Interviewer: The target is an integrase from Gammaproteobacteria, possibly a single domain of it: MKPLLLEIHRITNGYARKGGKDNRAQQQRRMLAFGEFCIAQGAHSLGQVGGKHVIRYYRSEPMAELSDRTREAHYYALKQLWKLAEKQGCPPKPFTAERRQLPKQNR

The starting binder is a nanobody: QVQLVESGGGLVQAGDSLRLSCAASGRTIEDLIMGWFRQAPGKERERVASIWWLFSLTDYADSVKGRFTISRDNAKRTLYLQMNTLKPEDTAVYYCAAYDLSGKRYWGQGTQVTVSS

The predicted pose of the binder on its target:
């Protein structure tokens, strides 16, 4: 498993196990999916992950094609990841005018 | 490079089940985000189901929840869509799609599913 994913897994396992239902395990899976995207963007550690990665993630075609409810569920997973990683503030919110540009190809 | 080939479409009656397959070539599929889309005549292509690679994260359109199941077999490099309790409204060309980690999308040629009443 790549180092960034191992880091995410390590800091989120306690959170994922305490839920008593699949909700927290599903949120951990969303955090790991974001981590894999960040690896493709060149990040190797959570210290290299920031708001720019969140904006790019939500602009990607897989994310742009999800329902608003599912996109919101991913956002709440990222908020929890920020907290567990002891990052300052919150990740950028994904519902801006820039998000609405995703259907056109990035040329 | 990824090539995707759908199969398993056909003509069935309402209430029937059908399983679509999508064979991927050119690479393993465990690091891809994959999904099924469909397009009925005169309508926009819509997402049916998605599966995120390593983590078994899935998502479904509301119209198919509880009836359709997306899955994959990484050893066979095949994506599946199990469609149960088919309705005439499910009639469409079904397309397999994959996204690599850079976000580049690949499409199959599509397979026709026709559900008669």
């Amino acid at each position: 498993m790549k180092p960034l994913l191992l880091e995410i897994h390590r800091i989120t396992n306690g959170y994922a196990r305490k839920g008593g239902k699949d909700n927290r395990a599903q949120q951990q899976r969303r955090m790991l999916a974001f981590g894999e995207f960040c690896i493709a963007q060149g990040a190797h550690s959570l210290g290299q992950v920031g708001g720019k990665h969140v904006i790019r993630y939500y602009r990607s075609e897989p994310m742009a094609e999800l329902s608003d409810r599912t996109r919101e569920a991913h956002y709440y997973a990222l908020k929890q990841l920020w907290k567990l990683a002891e990052k300052q503030g919150c990740p950028p919110k994904p519902f801006t005018a820039e998000r609405r540009q995703l259907p056109k190809q990035n040329r | 490079q990824v090539q995707l080939v759908e199969s398993g479409g056909g003509l069935v009656q309402a209430g029937d089940s059908l399983r679509l397959s999508c064979a991927a070539s050119g690479r393993t599929i465990e690091d891809l985000i994959m999904g099924w889309f469909r397009q009925a005549p005169g309508k926009e292509r819509e997402r049916v189901a998605s599966i995120w690679w390593l983590f078994s994260l899935t998502d479904y359109a509301d119209s198919v929840k509880g009836r359709f199941t997306i899955s994959r077999d990484n050893a066979k490099r095949t994506l599946y869509l199990q469609m149960n309790t088919l309705k005439p409204e499910d009639t469409a060309v079904y397309y397999c799609a994959a996204y690599d980690l850079s976000g580049k999308r690949y499409w199959g040629q599509g397979t026709q599913v026709t559900v008669s009443s």

What is the site like?

Designer: It is mostly helical. Numbering each chain sequentially, one target stretch includes Arg29, Leu32, Ala33 and Glu36, and another runs from Glu61 through a short loop to His74. All structures and binding effects here are computed rather than measured. The starting nanobody has no reliably predicted pose.

Interviewer: Call the best design so far the parent. Is predicted binding lower or higher after Leu101Gly and Arg105Gln in its CDR3?

Designer: Lower. The edits remove a hydrophobic side chain and a positive charge, but neither design docks convincingly, so contacts cannot explain the drop.

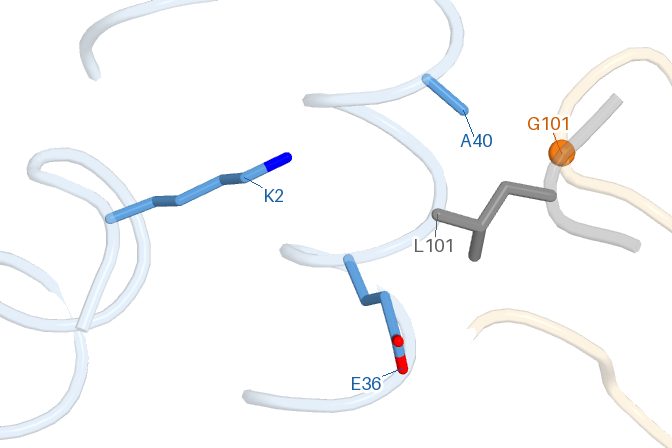
Leu101Gly with target Lys2, Glu36 and Ala40, showing the old side chain gray, the new one orange and target residues blue. Dashes in these pictures mark polar contacts in a single prediction; the text follows the consensus of the predictions, so the two can differ.

Interviewer: What do Leu57Gly and Asp59Phe in CDR2 do to affinity?

Designer: They reduce predicted affinity, so the starting design stays. Again, there is no dependable pose to interpret.

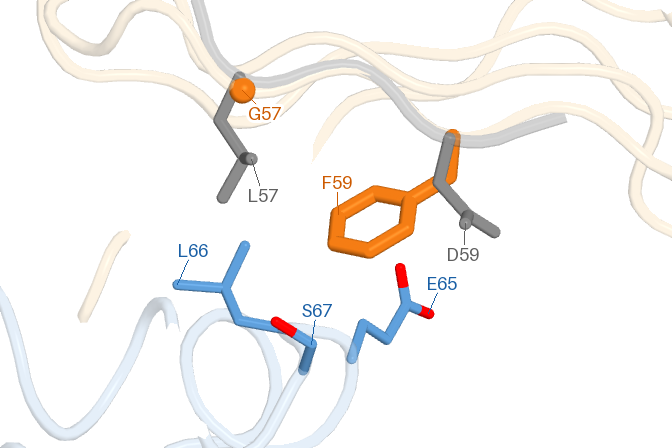
Leu57Gly and Asp59Phe with target Glu65, Leu66 and Ser67, the old binder laid onto the new pose.

Interviewer: How would Phe55Trp in CDR2 and Lys104Asn in CDR3 change the interaction?

Designer: They are predicted to strengthen it greatly, and this variant becomes the parent. A clear pose emerges, with binder Trp55 against target Arg29, Leu32, Ala33 and Glu36. It hydrogen-bonds to Glu36 and makes a backbone hydrogen bond to Arg29. The broad indole and its NH plausibly suit a nonpolar patch beside an acid. Binder Asn104 has no consistent target contact, but neither edit can take sole credit.

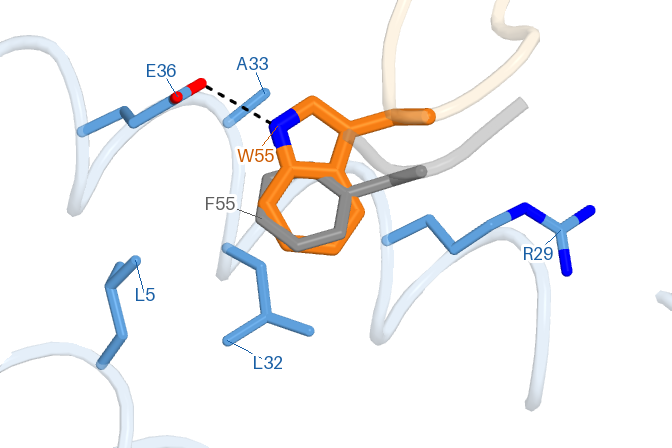
Phe55Trp with target Arg29, Leu32, Ala33 and Glu36.

Interviewer: Should I prioritize Gly103Asp with Arg105Tyr in CDR3?

Designer: No, expected binding falls sharply and the pose becomes uncertain. Binder Arg105 forms salt bridges with target Glu61 and Glu65, which tyrosine cannot do. Binder Gly103 has no steady contact, though aspartate there might restrict the loop.

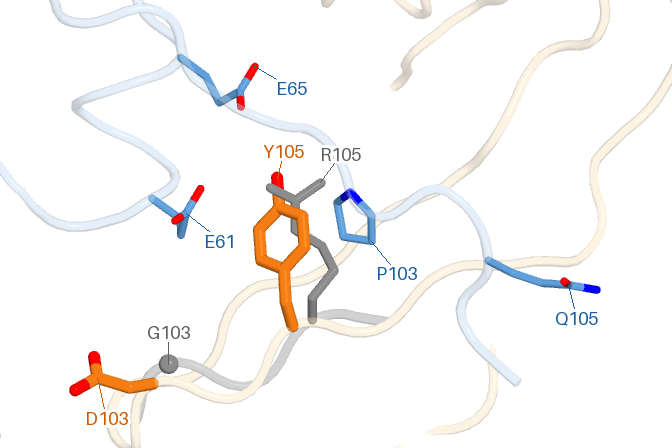
Gly103Asp and Arg105Tyr with target Glu61, Glu65, Pro103 and Gln105.

Interviewer: Are Ile33Thr in CDR1 and Asp59Asn likely to strengthen binding?

Designer: No, they are predicted to weaken it greatly, leaving no clear pose. In the parent, Ile33 rests on target Pro62, while Asp59 touches target Leu66 and hydrogen-bonds to Thr70 and Ser67, including the latter's backbone. A carboxylate may accept those bonds better than an amide.

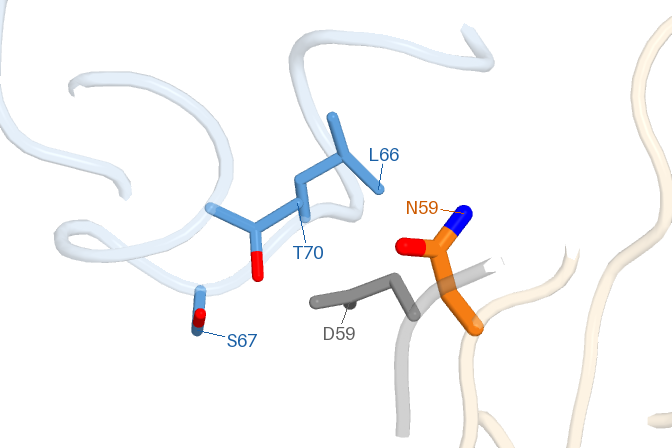
Asp59Asn with target Leu66, Ser67 and Thr70.

Interviewer: Tell me whether Trp52Phe in CDR2 and Tyr99Arg in CDR3 improve affinity.

Designer: No, modelled affinity drops steeply, and docking becomes unreliable. Binder Trp52 spans target Ala33, Met63, Leu66 and His74, perhaps too wide a reach for phenylalanine. The variant also loses Tyr99, which lies against target Glu61, Pro62 and Glu65 and hydrogen-bonds to Glu65.

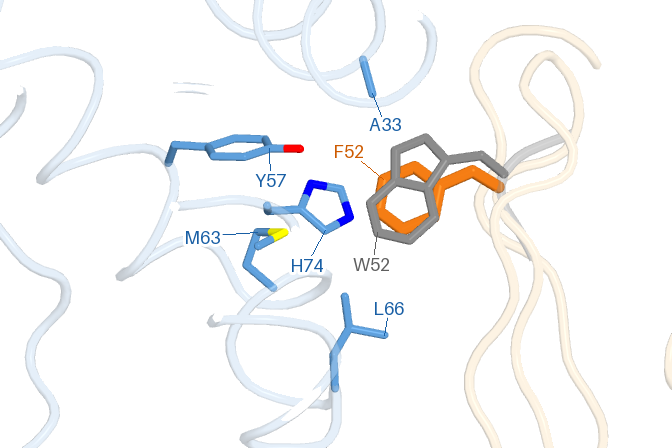
Trp52Phe with target Ala33, Met63, Leu66 and His74.

Interviewer: Is binding lower or higher after Tyr99Leu and Leu101Phe?

Designer: Lower, by prediction. Binder Leu99 still touches target Glu61 and Pro62 but loses Glu65 and the hydrogen bond. Position 101 trades target Glu36 and Ala40 for Phe37 and Pro62, while binder Trp52 trades target Leu66 for Tyr57. The new packing apparently fails to compensate.

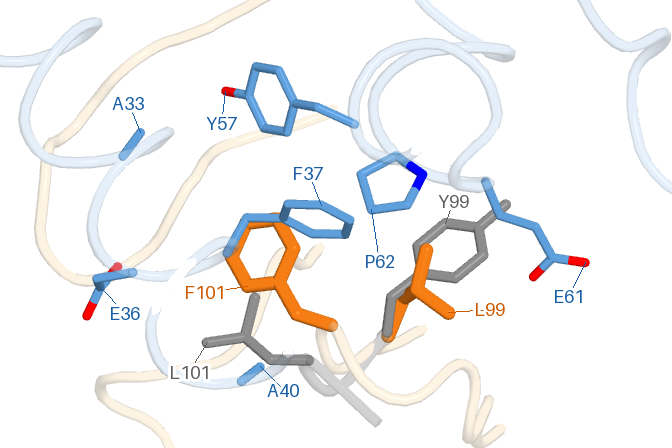
Tyr99Leu and Leu101Phe with target Glu36, Phe37, Ala40, Glu61 and Pro62.

Interviewer: What do Trp55Ile and Asp59Ser do to affinity?

Designer: They greatly reduce computed affinity, with no trustworthy pose. Isoleucine lacks the indole's donor for target Glu36, and serine may be too short to bridge target Ser67 and Thr70.

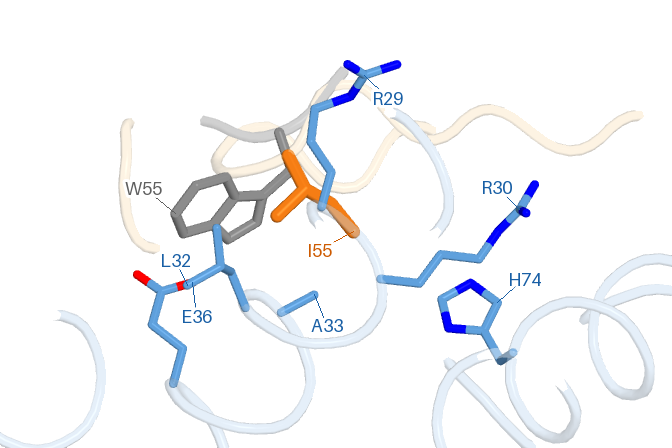
Trp55Ile laid onto the parent's pose, with target Arg29, Leu32, Ala33 and Glu36.

Interviewer: How would Trp55Gly and Tyr99His change the interaction?

Designer: They are expected to weaken it severely. Binder Gly55 makes no lasting contact, and His99 keeps only target Pro62. The pose shifts, plausibly from losing both footholds, bringing binder Trp52 onto target Pro62 and binder Leu57 onto target Gln26.

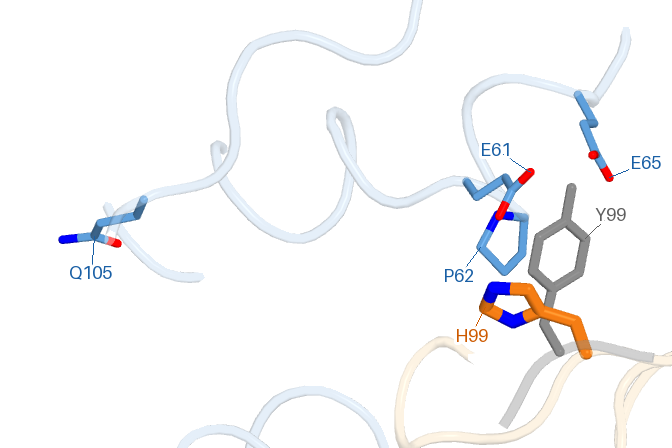
Tyr99His with target Glu61, Pro62 and Glu65.

Interviewer: Should I prioritize Asp59Gln with Arg105Leu?

Designer: No, predicted binding falls a long way, and placement becomes doubtful. Leucine cannot form salt bridges with target Glu61 and Glu65, and the longer, neutral glutamine may fit poorly at target Ser67 and Thr70.

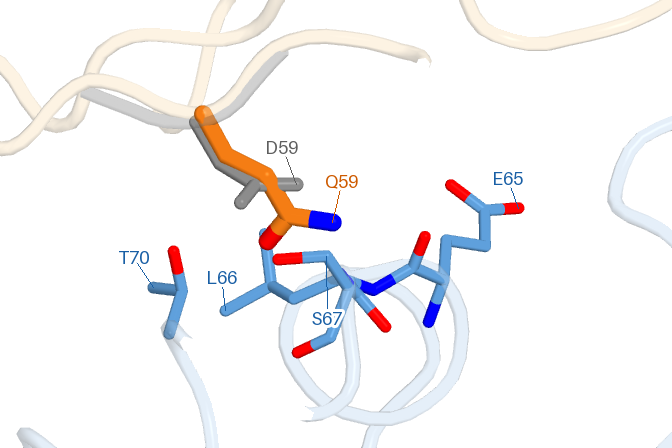
Asp59Gln laid onto the parent's pose, with target Leu66, Ser67 and Thr70.

Interviewer: Are Tyr99Asn and Leu101Gln likely to strengthen binding?

Designer: Yes, predicted binding improves, and this variant becomes the parent. Position 99 now hydrogen-bonds to target Glu61 instead of Glu65, still touching Pro62. Position 101 keeps target Glu36 but loses Ala40, and binder Arg105 gains packing against target Glu61. Neutral amides may suit these acidic surroundings, though the two contributions cannot be separated.

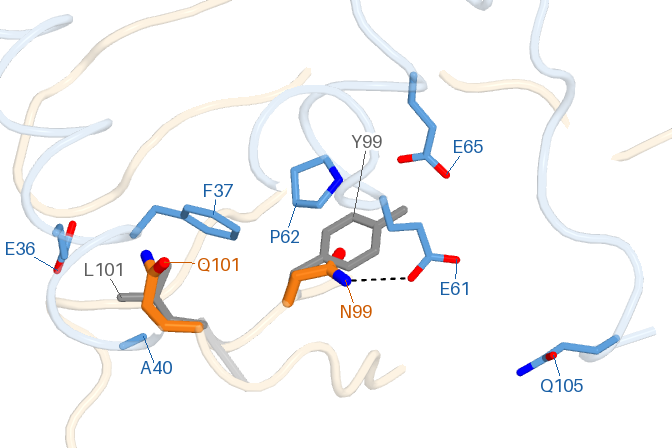
Tyr99Asn and Leu101Gln with target Glu36, Ala40, Glu61, Pro62 and Glu65.

Interviewer: Do Glu30Gln in CDR1 and Trp52Gly improve affinity?

Designer: No, computed affinity drops heavily, with no settled pose. Binder Glu30 only grazes target Glu36, whereas Trp52 sits among target Ala33, Met63, Leu66 and His74. Losing that ring seems the likelier cause, although this variant does not isolate it.

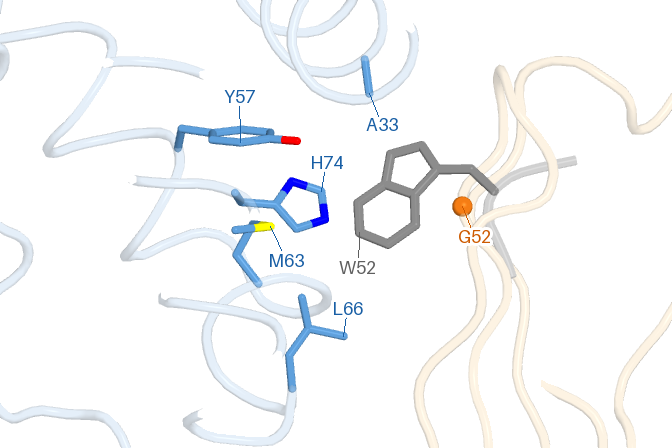
Trp52Gly laid onto the parent's pose, with target Ala33, Met63, Leu66 and His74.

Interviewer: Is binding lower or higher after Trp55Phe and Gln101Asn?

Designer: Lower in the prediction, though a clear pose survives. Binder Phe55 retains the helix packing and the backbone bond to target Arg29, but cannot hydrogen-bond to Glu36. Binder Asn101 leaves target Glu36 for Phe37 and a backbone hydrogen bond to Gln41. A looser hold on Glu36 may explain the decline.

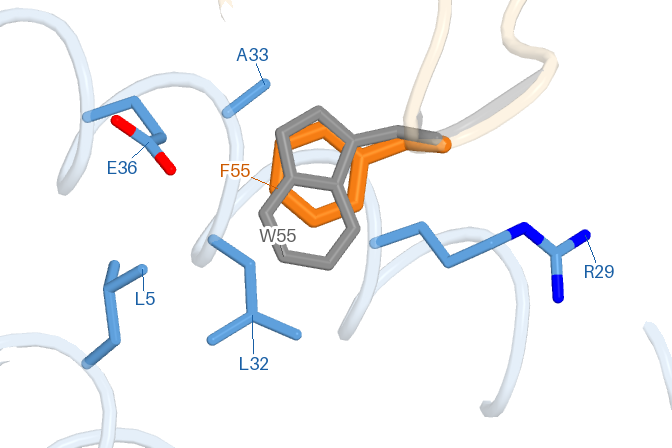
Trp55Phe with target Arg29, Leu32, Ala33 and Glu36.

Interviewer: What do Ile33Leu and Trp55Gly do to affinity?

Designer: They sharply reduce expected affinity, leaving the pose unresolved. Glycine removes the ring covering target Arg29, Leu32 and Ala33, and leucine's different branching may disturb the contact with target Pro62.

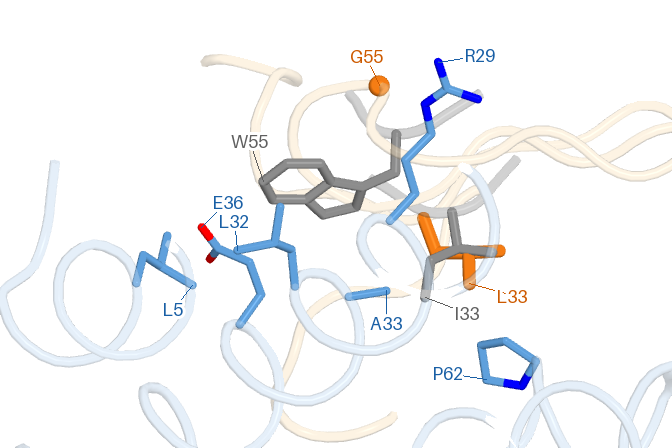
Ile33Leu and Trp55Gly with target Arg29, Leu32, Ala33, Glu36 and Pro62.

Interviewer: How would Trp55Tyr and Asp59Ser change the interaction?

Designer: They would greatly weaken the modelled interaction, and no reliable pose remains. Tyrosine is aromatic but may not reproduce the bond to target Glu36. Since the Phe55 variant of this parent still docks, I suspect the loss of aspartate's bonds to target Ser67 and Thr70 also matters.

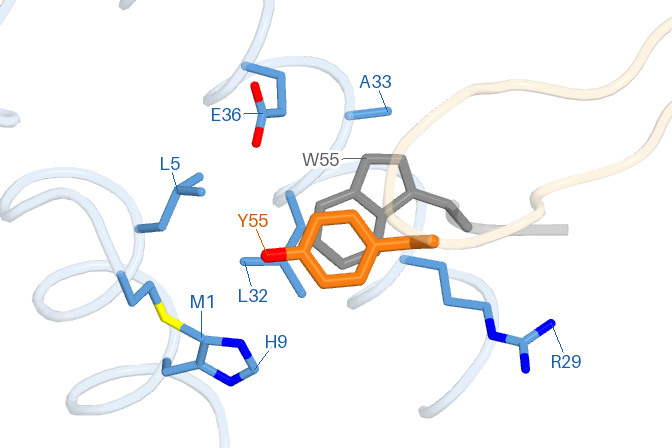
Trp55Tyr with target Arg29, Leu32, Ala33 and Glu36.

Interviewer: Should I prioritize Asp59Lys with Arg105Trp?

Designer: No, predicted binding falls steeply, without a convincing pose. Lysine's side chain cannot accept hydrogen bonds from target Ser67 and Thr70, and tryptophan offers no charge to pair with target Glu61 and Glu65.

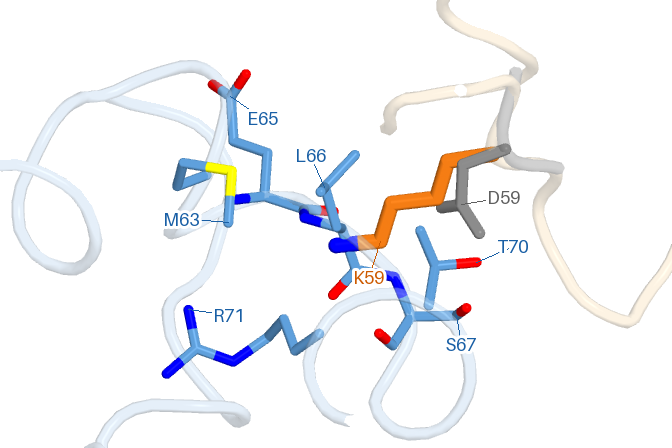
Asp59Lys laid onto the parent's pose, with target Leu66, Ser67, Thr70 and Arg71.

Interviewer: Which design is best overall?

Designer: The one carrying Phe55Trp, Tyr99Asn, Leu101Gln and Lys104Asn. It has a confidently modelled interface and far better predicted binding than the start: QVQLVESGGGLVQAGDSLRLSCAASGRTIEDLIMGWFRQAPGKERERVASIWWLWSLTDYADSVKGRFTISRDNAKRTLYLQMNTLKPEDTAVYYCAANDQSGNRYWGQGTQVTVSS

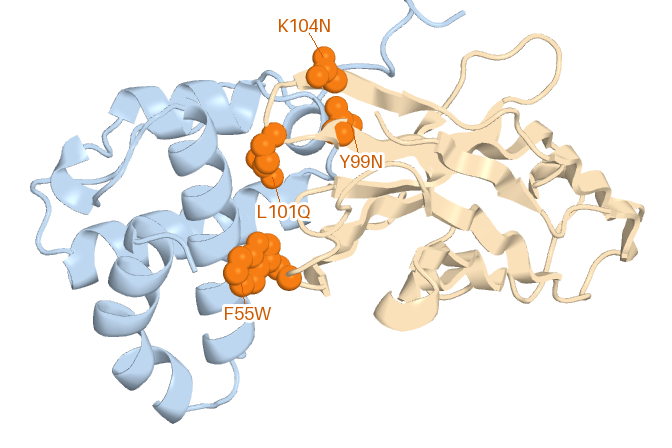
The whole final complex, target pale blue and binder pale orange, with side chains that differ from the start as orange spheres.

Interviewer: What does this target want from a binder?

Designer: The edits come in pairs, so preferences at single positions are inferences. In CDR2, the predictions favor tryptophan at 52 to span both target stretches, tryptophan at 55 to cover the helix and bond to target Glu36, and aspartate at 59 for target Ser67 and Thr70. In CDR3, they favor arginine at 105 opposite target Glu61 and Glu65, with asparagine at 99 and glutamine at 101 together. Supporting contacts come from binder Ile33 on target Pro62, binder Leu57 on target Arg29 and Arg30, and the nanobody's framework Phe37 and Arg47 on target Glu65.

The predictions argue against shrinking either tryptophan, replacing Asp59 even with a similar polar residue, removing the charge at 105, or putting purely hydrophobic side chains at both 99 and 101.